# Reading a nanobody interface on a clostridial pyruvate kinase

## The target and its site

The target is pyruvate kinase from an unclassified Clostridium, an enzyme that catalyses the last step of glycolysis; the chain shown may be only one domain of it. All structures and outcomes here are computed predictions, and no assay stands behind them.

Target sequence: MNNEIKEYTIDRFEGDFAVCEDRDTGEMVDFKRDDLPQNAREGSILKYSNGKFEIDSKQEQEVSERIKQKMDNLWNN

The site is mostly strand, with a greasy, aromatic surface (Tyr8, Phe17, Val19, Met28, Val29, Phe31, Tyr48, Phe53) edged by charge (Lys6, Asp22, Glu27, Asp30, Lys32, and helical Asp34 and Asp35).

The binder is a nanobody, numbered sequentially along its chain.

Starting design: EVQLQASGGGLVQAGGSLRLSCAASGRTDDIKAMAWFRQAPGKEREFVTAILLSVDIPSYTDSVKGRFTISRDNAKNTVYLEMNSLKPEDTAVYYCATQVKKTKISLYREEGYDYWGQGTQVTVSS

In silico complex, binder last:
């Protein structure tokens, strides 16, 4: 059994919920905003460990920039 | 198809504890989330808690946080609801429900749940 930490990207907020994408499977899941860190924003990368969500701010910035560039170049053709 | 059997309800004094069980049978390989909802007399059915099965991430409605704990059997197909510090306002029929394979998992809305159990009555006396 491994101890993999699951990561989600916040796609958007809808009222009291964050619509998040599982970074491995692409499945969308709603989580309550109140359960997320106060600094969570659209594009934030969330990790769940030790019973709570945390923001990975350093990796978030790098990965978000790469994903945006890749999506703009690859999927918009 | 998935069949759900909820059990463990009963009568308990305020401050007491109960443990509910929800056993799933049938095509259980596709279950993505399992949840508990409750319906008090004269009220709409409301979300209580859910667990996202792939990662065991629980979610709770605010009124039960710190008092209720959702968990599952490692053999899979059964979830539990440990209810502590029960209050008269927790009195309701408790329903378990499942979401099966989907591209979007809506944990909090009853419309996202595909299969439902019959319910088990929980009564908390003052």
């Amino acid at each position: 059994m491994n101890n993999e930490i699951k990561e989600y990207t916040i796609d958007r907020f809808e009222g009291d919920f964050a619509v998040c994408e599982d970074r491995d499977t692409g499945e969308m899941v709603d989580f309550k905003r109140d359960d997320l860190p106060q600094n969570a924003r659209e594009g934030s990368i969330l990790k769940y460990s030790n019973g709570k969500f945390e923001i990975d701010s350093k990796q978030e910035q790098e990965v978000s920039e790469r994903i945006k560039q890749k999506m703009d170049n690859l999927w918009n053709n | 198809e998935v069949q759900l059997q909820a059990s463990g309800g009963g009568l308990v004094q305020a401050g007491g504890s109960l443990r509910l069980s929800c056993a799933a049978s049938g095509r259980t390989d596709d279950i993505k989330a399992m949840a508990w909802f409750r319906q008090a007399p004269g009220k709409e059915r409301e979300f209580v808690t859910a667990i996202l099965l792939s990662v065991d991430i629980p979610s709770y409605t605010d009124s039960v946080k710190g008092r209720f704990t959702i968990s599952r059997d490692n053999a899979k197909n059964t979830v539990y609801l440990e209810m502590n510090s029960l209050k008269p306002e927790d009195t309701a029929v408790y329903y378990c429900a499942t979401q099966v394979k989907k591209t979007k998992i809506s944990l909090y809305r009853e419309e996202g749940y595909d299969y439902w159990g019959q319910g088990t009555q929980v009564t908390v006396s003052s």

In its modelled pose, CDR2 places Leu52, Val55 and Ile57 on the target's greasy surface. CDR3 runs beside target Met28, pairing through the backbone of Thr103 and Ile105, while Leu107 and Tyr108 reach Val29 and Phe17. Binder Lys32, in CDR1, faces target Glu27. This is the first working design.

## CDR2 and the CDR3 strand

Step 1

Problem: How does the working design respond to isoleucine 57 to valine in CDR2 with isoleucine 105 to asparagine in CDR3?

Solution: The pair is predicted to impair binding, so the working design stays. Ile57 packs on target Tyr8, Phe31, Tyr48 and Phe53; Ile105 packs on Val29 and pairs with Met28 through its backbone. The new contacts can't be placed reliably, but polar asparagine probably suits Val29 poorly.

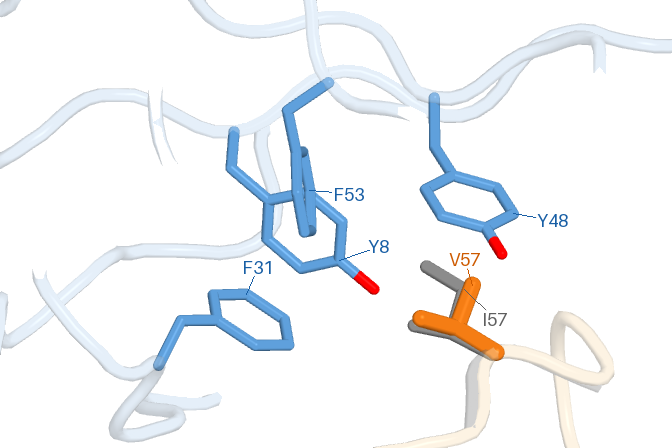
Isoleucine 57 to valine, laid onto the earlier pose: old side chain gray, new one orange, target Tyr8, Phe31, Tyr48 and Phe53 blue. Here and below, any dashes link polar atoms that lie close in one sampled model; the discussion ignores those that don't recur across predictions.

Step 2

Problem: What do valine 55 to glycine in CDR2 and leucine 107 to proline in CDR3 do together?

Solution: They are predicted to be severely damaging, and neither is kept. Val55 packs on target Lys6 and Leu107 on Val29. Both replacements are smaller, which may cost packing, though the variant's pose is too uncertain to show it.

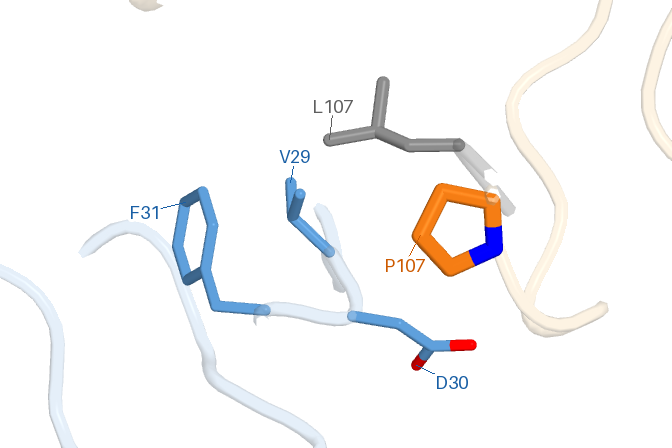
Leucine 107 to proline, laid onto the earlier pose, with target Val29, Asp30 and Phe31.

Step 3

Problem: Can CDR2 take isoleucine 57 to threonine and proline 58 to glutamate?

Solution: This variant scores below the working design, which is retained. Ile57 sits among target Tyr8, Phe31, Tyr48 and Phe53, while Pro58 only grazes Tyr48. No trustworthy new contacts emerge; threonine, smaller and more polar, is likely a weaker filler for that aromatic pocket.

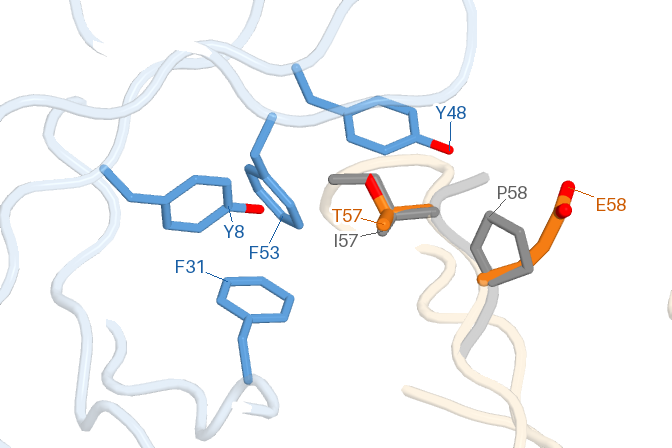
Isoleucine 57 to threonine and proline 58 to glutamate, laid onto the earlier pose, with target Tyr8, Phe31, Tyr48 and Phe53.

Step 4

Problem: What if glutamate at 58 comes instead with valine 55 to serine?

Solution: The pair is predicted to be tolerated, with binding essentially unchanged, and it is not carried forward. Ser55 still packs on target Lys6 and adds a hydrogen bond to Tyr8, and the backbone of Glu58 bonds to Tyr48. Leu52, however, loses its packing on Phe31. The gains and the loss may roughly cancel.

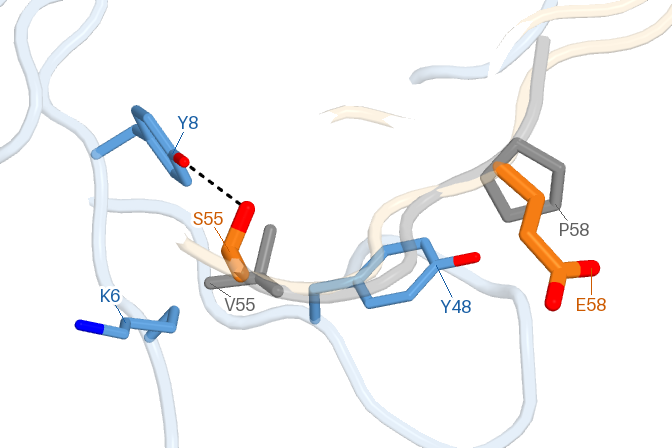
Valine 55 to serine and proline 58 to glutamate, with target Lys6, Tyr8 and Tyr48.

## CDR1 and the base of CDR2

Step 5

Problem: How do lysine 32 to asparagine in CDR1 and leucine 52 to isoleucine in CDR2 fare?

Solution: Together they are predicted to weaken binding, and the working design is unchanged. Binder Lys32 forms a salt bridge with target Glu27, which uncharged asparagine cannot. Leu52 packs on Val29 and Phe31; how Ile52 sits is unclear, so the loss can't be assigned to either replacement.

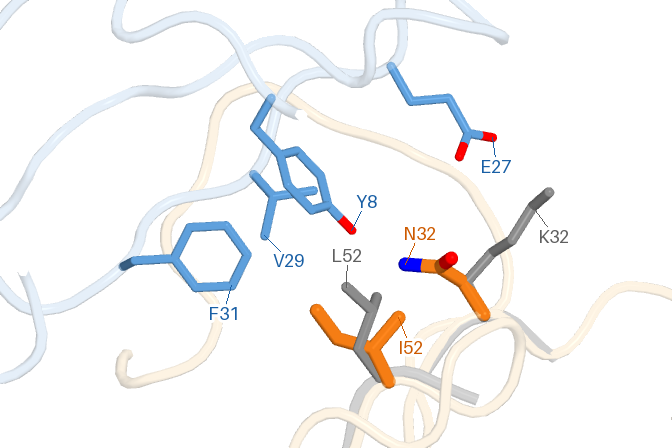
Leucine 52 to isoleucine and lysine 32 to asparagine, laid onto the earlier pose, with target Tyr8, Glu27, Val29 and Phe31.

Step 6

Problem: Does CDR2 accept leucine 52 to tyrosine alongside isoleucine 57 to methionine?

Solution: It is predicted to destabilize the complex, so both are dropped. Leu52 covers target Val29 and Phe31, and Ile57 fills the space by Tyr8, Phe31, Tyr48 and Phe53. Without a dependable new pose the cause stays open, though bulkier tyrosine may simply not fit.

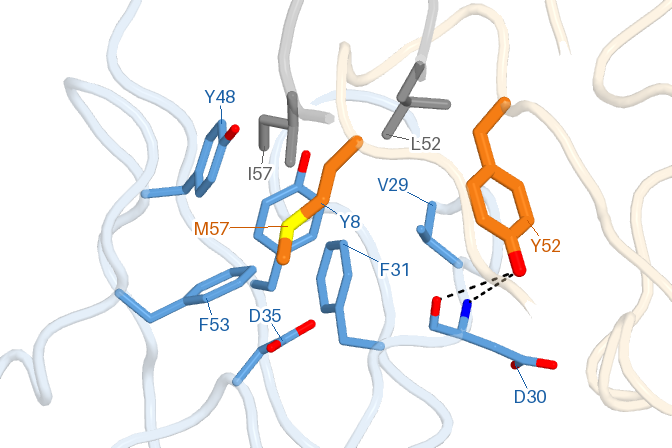
Isoleucine 57 to methionine and leucine 52 to tyrosine, with target Tyr8, Val29, Asp30, Phe31, Asp35, Tyr48 and Phe53.

## The CDR3 strand and its neighbors

Step 7

Problem: What follows from lysine 102 to histidine and threonine 103 to methionine, both in CDR3?

Solution: Predicted binding is about level with the working design, which carries on without them. Residue 102 skims target Glu27 before and after, and residue 103 keeps its backbone pairing with Met28. Since that pairing doesn't use the side chain, the swap at 103 probably matters little.

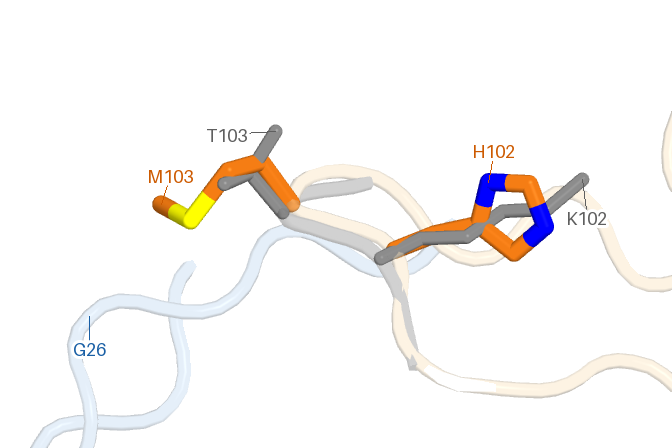
Threonine 103 to methionine and lysine 102 to histidine, with target Gly26.

Step 8

Problem: How does leucine 52 to glutamate, joined by isoleucine 57 to valine, affect CDR2?

Solution: The variant scores far below the working design and is set aside. Leu52 rests on target Val29 and Phe31, and Ile57 on Tyr8, Phe31, Tyr48 and Phe53. The new contacts are unresolved, but a negative charge probably sits badly against Val29 and Phe31.

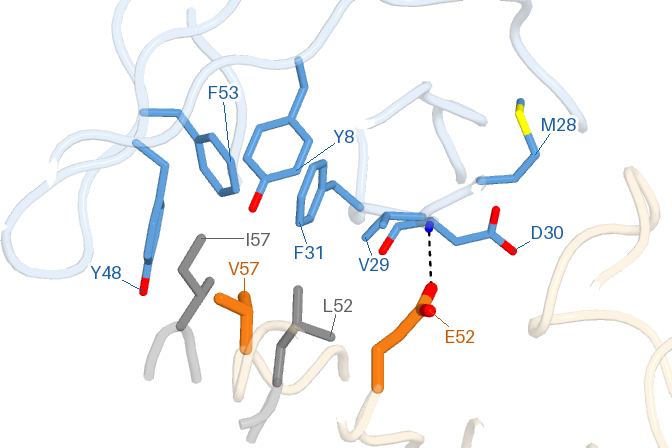
Isoleucine 57 to valine and leucine 52 to glutamate, with target Tyr8, Met28, Val29, Asp30, Phe31, Tyr48 and Phe53.

Step 9

Problem: What do aspartate 56 to asparagine in CDR2 and lysine 104 to tyrosine in CDR3 bring?

Solution: They are predicted to improve binding, and both enter the working design. Residue 56 has no steady contact in either form. Lys104 packs on target Met28 but lies near Arg12, a like charge; Tyr104 packs on Met28 and Val19. Trading that charge for an aromatic ring plausibly helps, though the pair isn't separated.

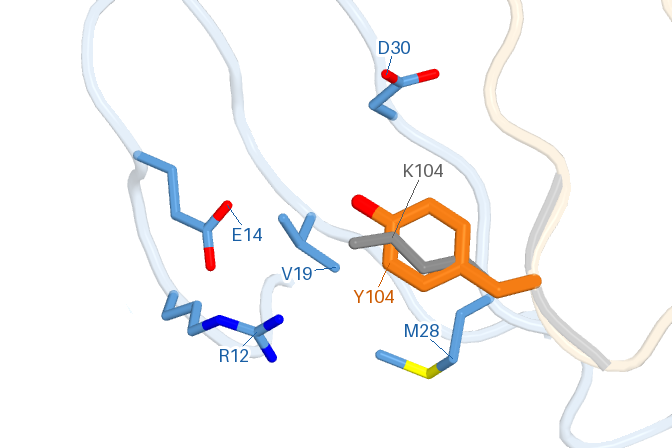
Lysine 104 to tyrosine, with target Arg12, Glu14, Val19, Met28 and Asp30.

Step 10

Problem: What happens with lysine 32 to alanine in CDR1 and serine 106 to alanine in CDR3?

Solution: The pair is predicted to strengthen binding, and both replacements are carried forward. Binder Lys32 gives up its salt bridge with target Glu27, and Ala32 makes no steady contact; residue 106 just brushes Asp30 either way. These contacts don't explain the gain.

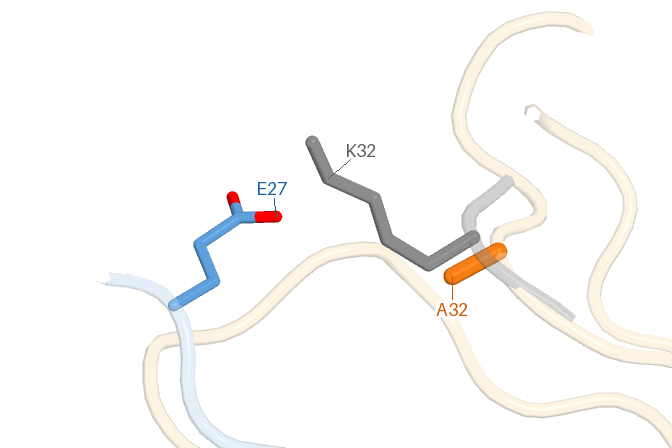
Lysine 32 to alanine, with target Glu27.

Step 11

Problem: Can CDR3 take alanine 106 to glutamate with leucine 107 to asparagine?

Solution: This is predicted to impair binding, and Ala106 and Leu107 remain. Leu107 packs on target Val29, Asp30 and Phe31 and bonds to Asp30 through its backbone; Asn107 only skims Val29 and Asp30. Ile105 also loses a backbone bond with Asp30, while Tyr104 gains packing and a hydrogen bond there. Polar asparagine is probably a poor stand-in for leucine's greasy packing.

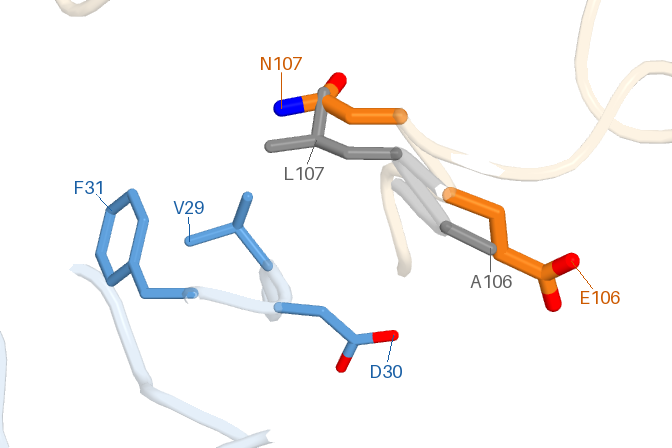
Leucine 107 to asparagine and alanine 106 to glutamate, with target Val29, Asp30 and Phe31.

## Tyr108 and the CDR2 pocket

Step 12

Problem: How does the interface take isoleucine 57 to leucine and tyrosine 108 to arginine?

Solution: The two are predicted to be heavily damaging, and the working design keeps its originals. Tyr108 packs on target Phe17, Phe31 and Lys32, and Ile57 on Tyr8, Phe31, Tyr48 and Phe53. The replacements have no reliable pose; arginine would lose the aromatic ring and bring a like charge towards target Lys32, a likely problem.

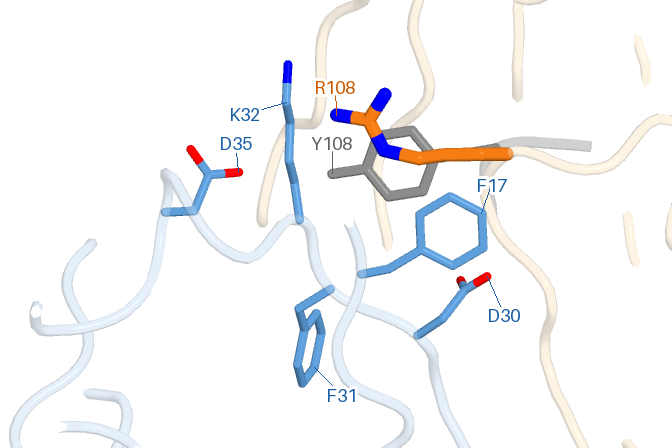
Tyrosine 108 to arginine, with target Phe17, Asp30, Phe31, Lys32 and Asp35.

Step 13

Problem: What if residue 108 stays aromatic, tyrosine 108 to phenylalanine, with isoleucine 57 to valine?

Solution: Binding is again predicted to weaken greatly, and neither is adopted. Phe108 still packs on target Phe17, Phe31 and Lys32, and adds Asp30; Tyr104 gains a hydrogen bond to Asp30. Val57, though, keeps only Tyr48 and Phe53, losing Tyr8 and Phe31. Valine's smaller size may account for part of the drop, but the loss of tyrosine's hydroxyl can't be excluded.

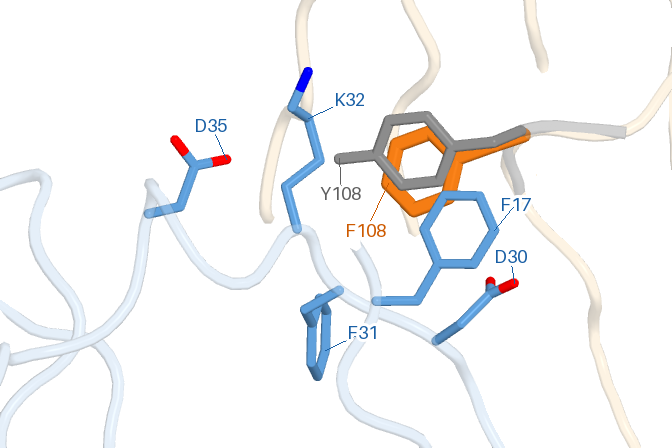
Tyrosine 108 to phenylalanine, with target Phe17, Asp30, Phe31, Lys32 and Asp35.

## The CDR2 tip and the CDR3 strand

Step 14

Problem: What do valine 55 to glycine in CDR2 and glutamine 99 to isoleucine in CDR3 do?

Solution: The variant scores above the working design and replaces it. Gly55 barely meets target Lys6 and Tyr48, where Val55 packed on Lys6. Yet Ser54 now hydrogen-bonds to Lys6 and Ile57 packs on it, while Leu107 gives up Phe31. Residue 99 has no steady contact before or after. Tiny glycine may let its neighbors approach Lys6.

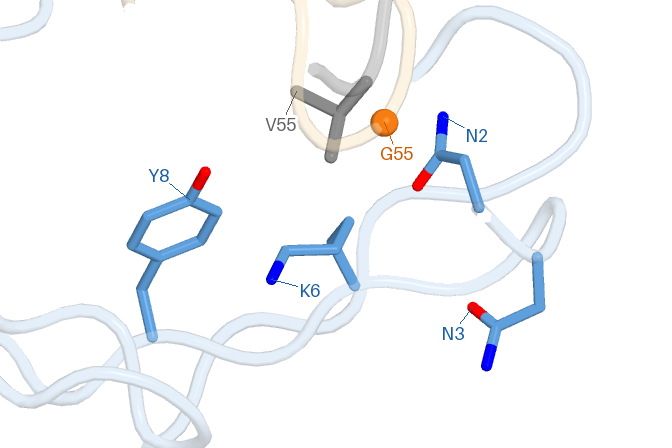
Valine 55 to glycine, with target Asn2, Asn3, Lys6 and Tyr8.

Step 15

Problem: Is there room for isoleucine 57 to tyrosine, together with threonine 103 to asparagine?

Solution: The pair is predicted to destabilize the complex, so Ile57 and Thr103 stay. Tyr57 keeps target Tyr48 and Phe53, loses Lys6 and Tyr8, and gains Phe31 and Asp35, the latter with a hydrogen bond. Asn103 preserves the backbone pairing with Met28. Binder Ser59, Tyr60 and Tyr108 also gain hydrogen bonds, so the contacts alone don't explain the decline.

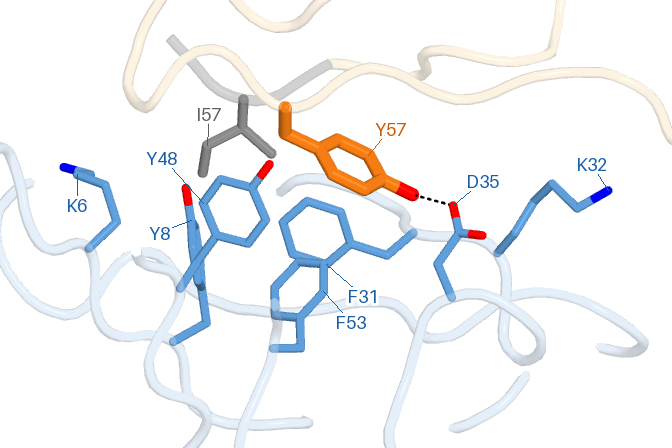
Isoleucine 57 to tyrosine, with target Lys6, Tyr8, Phe31, Lys32, Asp35, Tyr48 and Phe53.

Step 16

Problem: How do glycine 55 to arginine in CDR2 and lysine 102 to proline in CDR3 behave?

Solution: They are predicted to be severely damaging, and neither is kept. Arg55 packs on target Lys6 and forms salt bridges with Asp22 and Asp24. Meanwhile Ser54 and Ile57 let go of Lys6, and Thr103 loses its backbone pairing with Met28. The new charge pairs apparently don't repay those losses.

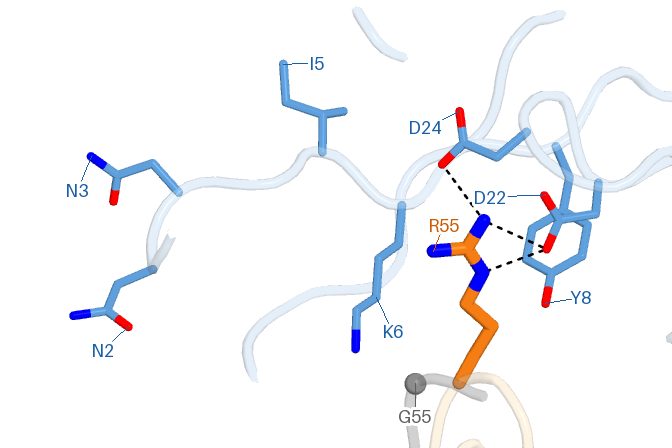
Glycine 55 to arginine, with target Asn2, Asn3, Ile5, Lys6, Tyr8, Asp22 and Asp24.

## What this target wants from a binder

The best design overall is the one reached at step 14. It carries alanine 32, glycine 55, asparagine 56, isoleucine 99, tyrosine 104 and alanine 106, and is predicted to bind far better than the start, through an interface modelled with moderate confidence.

Final design: EVQLQASGGGLVQAGGSLRLSCAASGRTDDIAAMAWFRQAPGKEREFVTAILLSGNIPSYTDSVKGRFTISRDNAKNTVYLEMNSLKPEDTAVYYCATIVKKTYIALYREEGYDYWGQGTQVTVSS

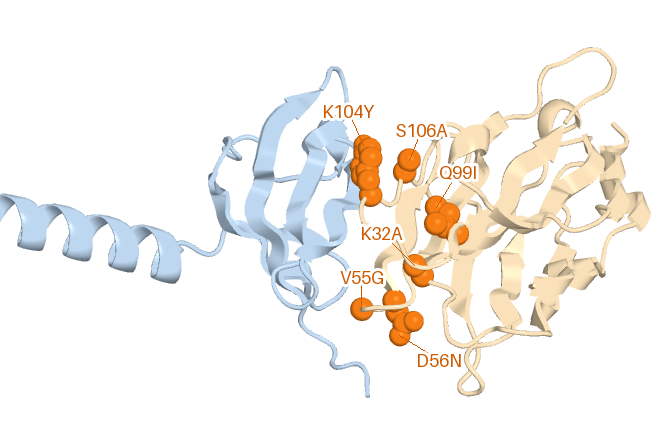
The whole final complex, target pale blue and binder pale orange, with the side chains that differ from the start as orange spheres.

The predictions favor a greasy core. Isoleucine suits position 57, among target Lys6, Tyr8, Tyr48 and Phe53: valine, threonine, methionine, leucine and tyrosine all appear in variants that lose, though always with a partner. Leucine suits position 52, against Val29 and Phe31; isoleucine, tyrosine and glutamate fare worse there, also in pairs. Leucine is likewise the safer choice at 107.

In CDR3, the backbone pairing of residues 103 and 105 with target Met28 looks worth protecting, while the side chain at 103 seems freer. An aromatic at 104 is favored beside Val19 and Met28. Tyrosine remains the best-supported choice at 108, although both alternatives were tried with changes at 57.

At 55, small residues look acceptable: glycine belongs to one losing pair and one winning pair, so its partner matters. Arginine there comes with a steep loss, despite its salt bridges. At 32, the lysine's salt bridge to Glu27 appears dispensable, at least when alanine replaces it alongside alanine 106.

What to avoid, then, is polar or charged side chains against the greasy strands, and new charge pairs bought at the expense of packing or strand pairing.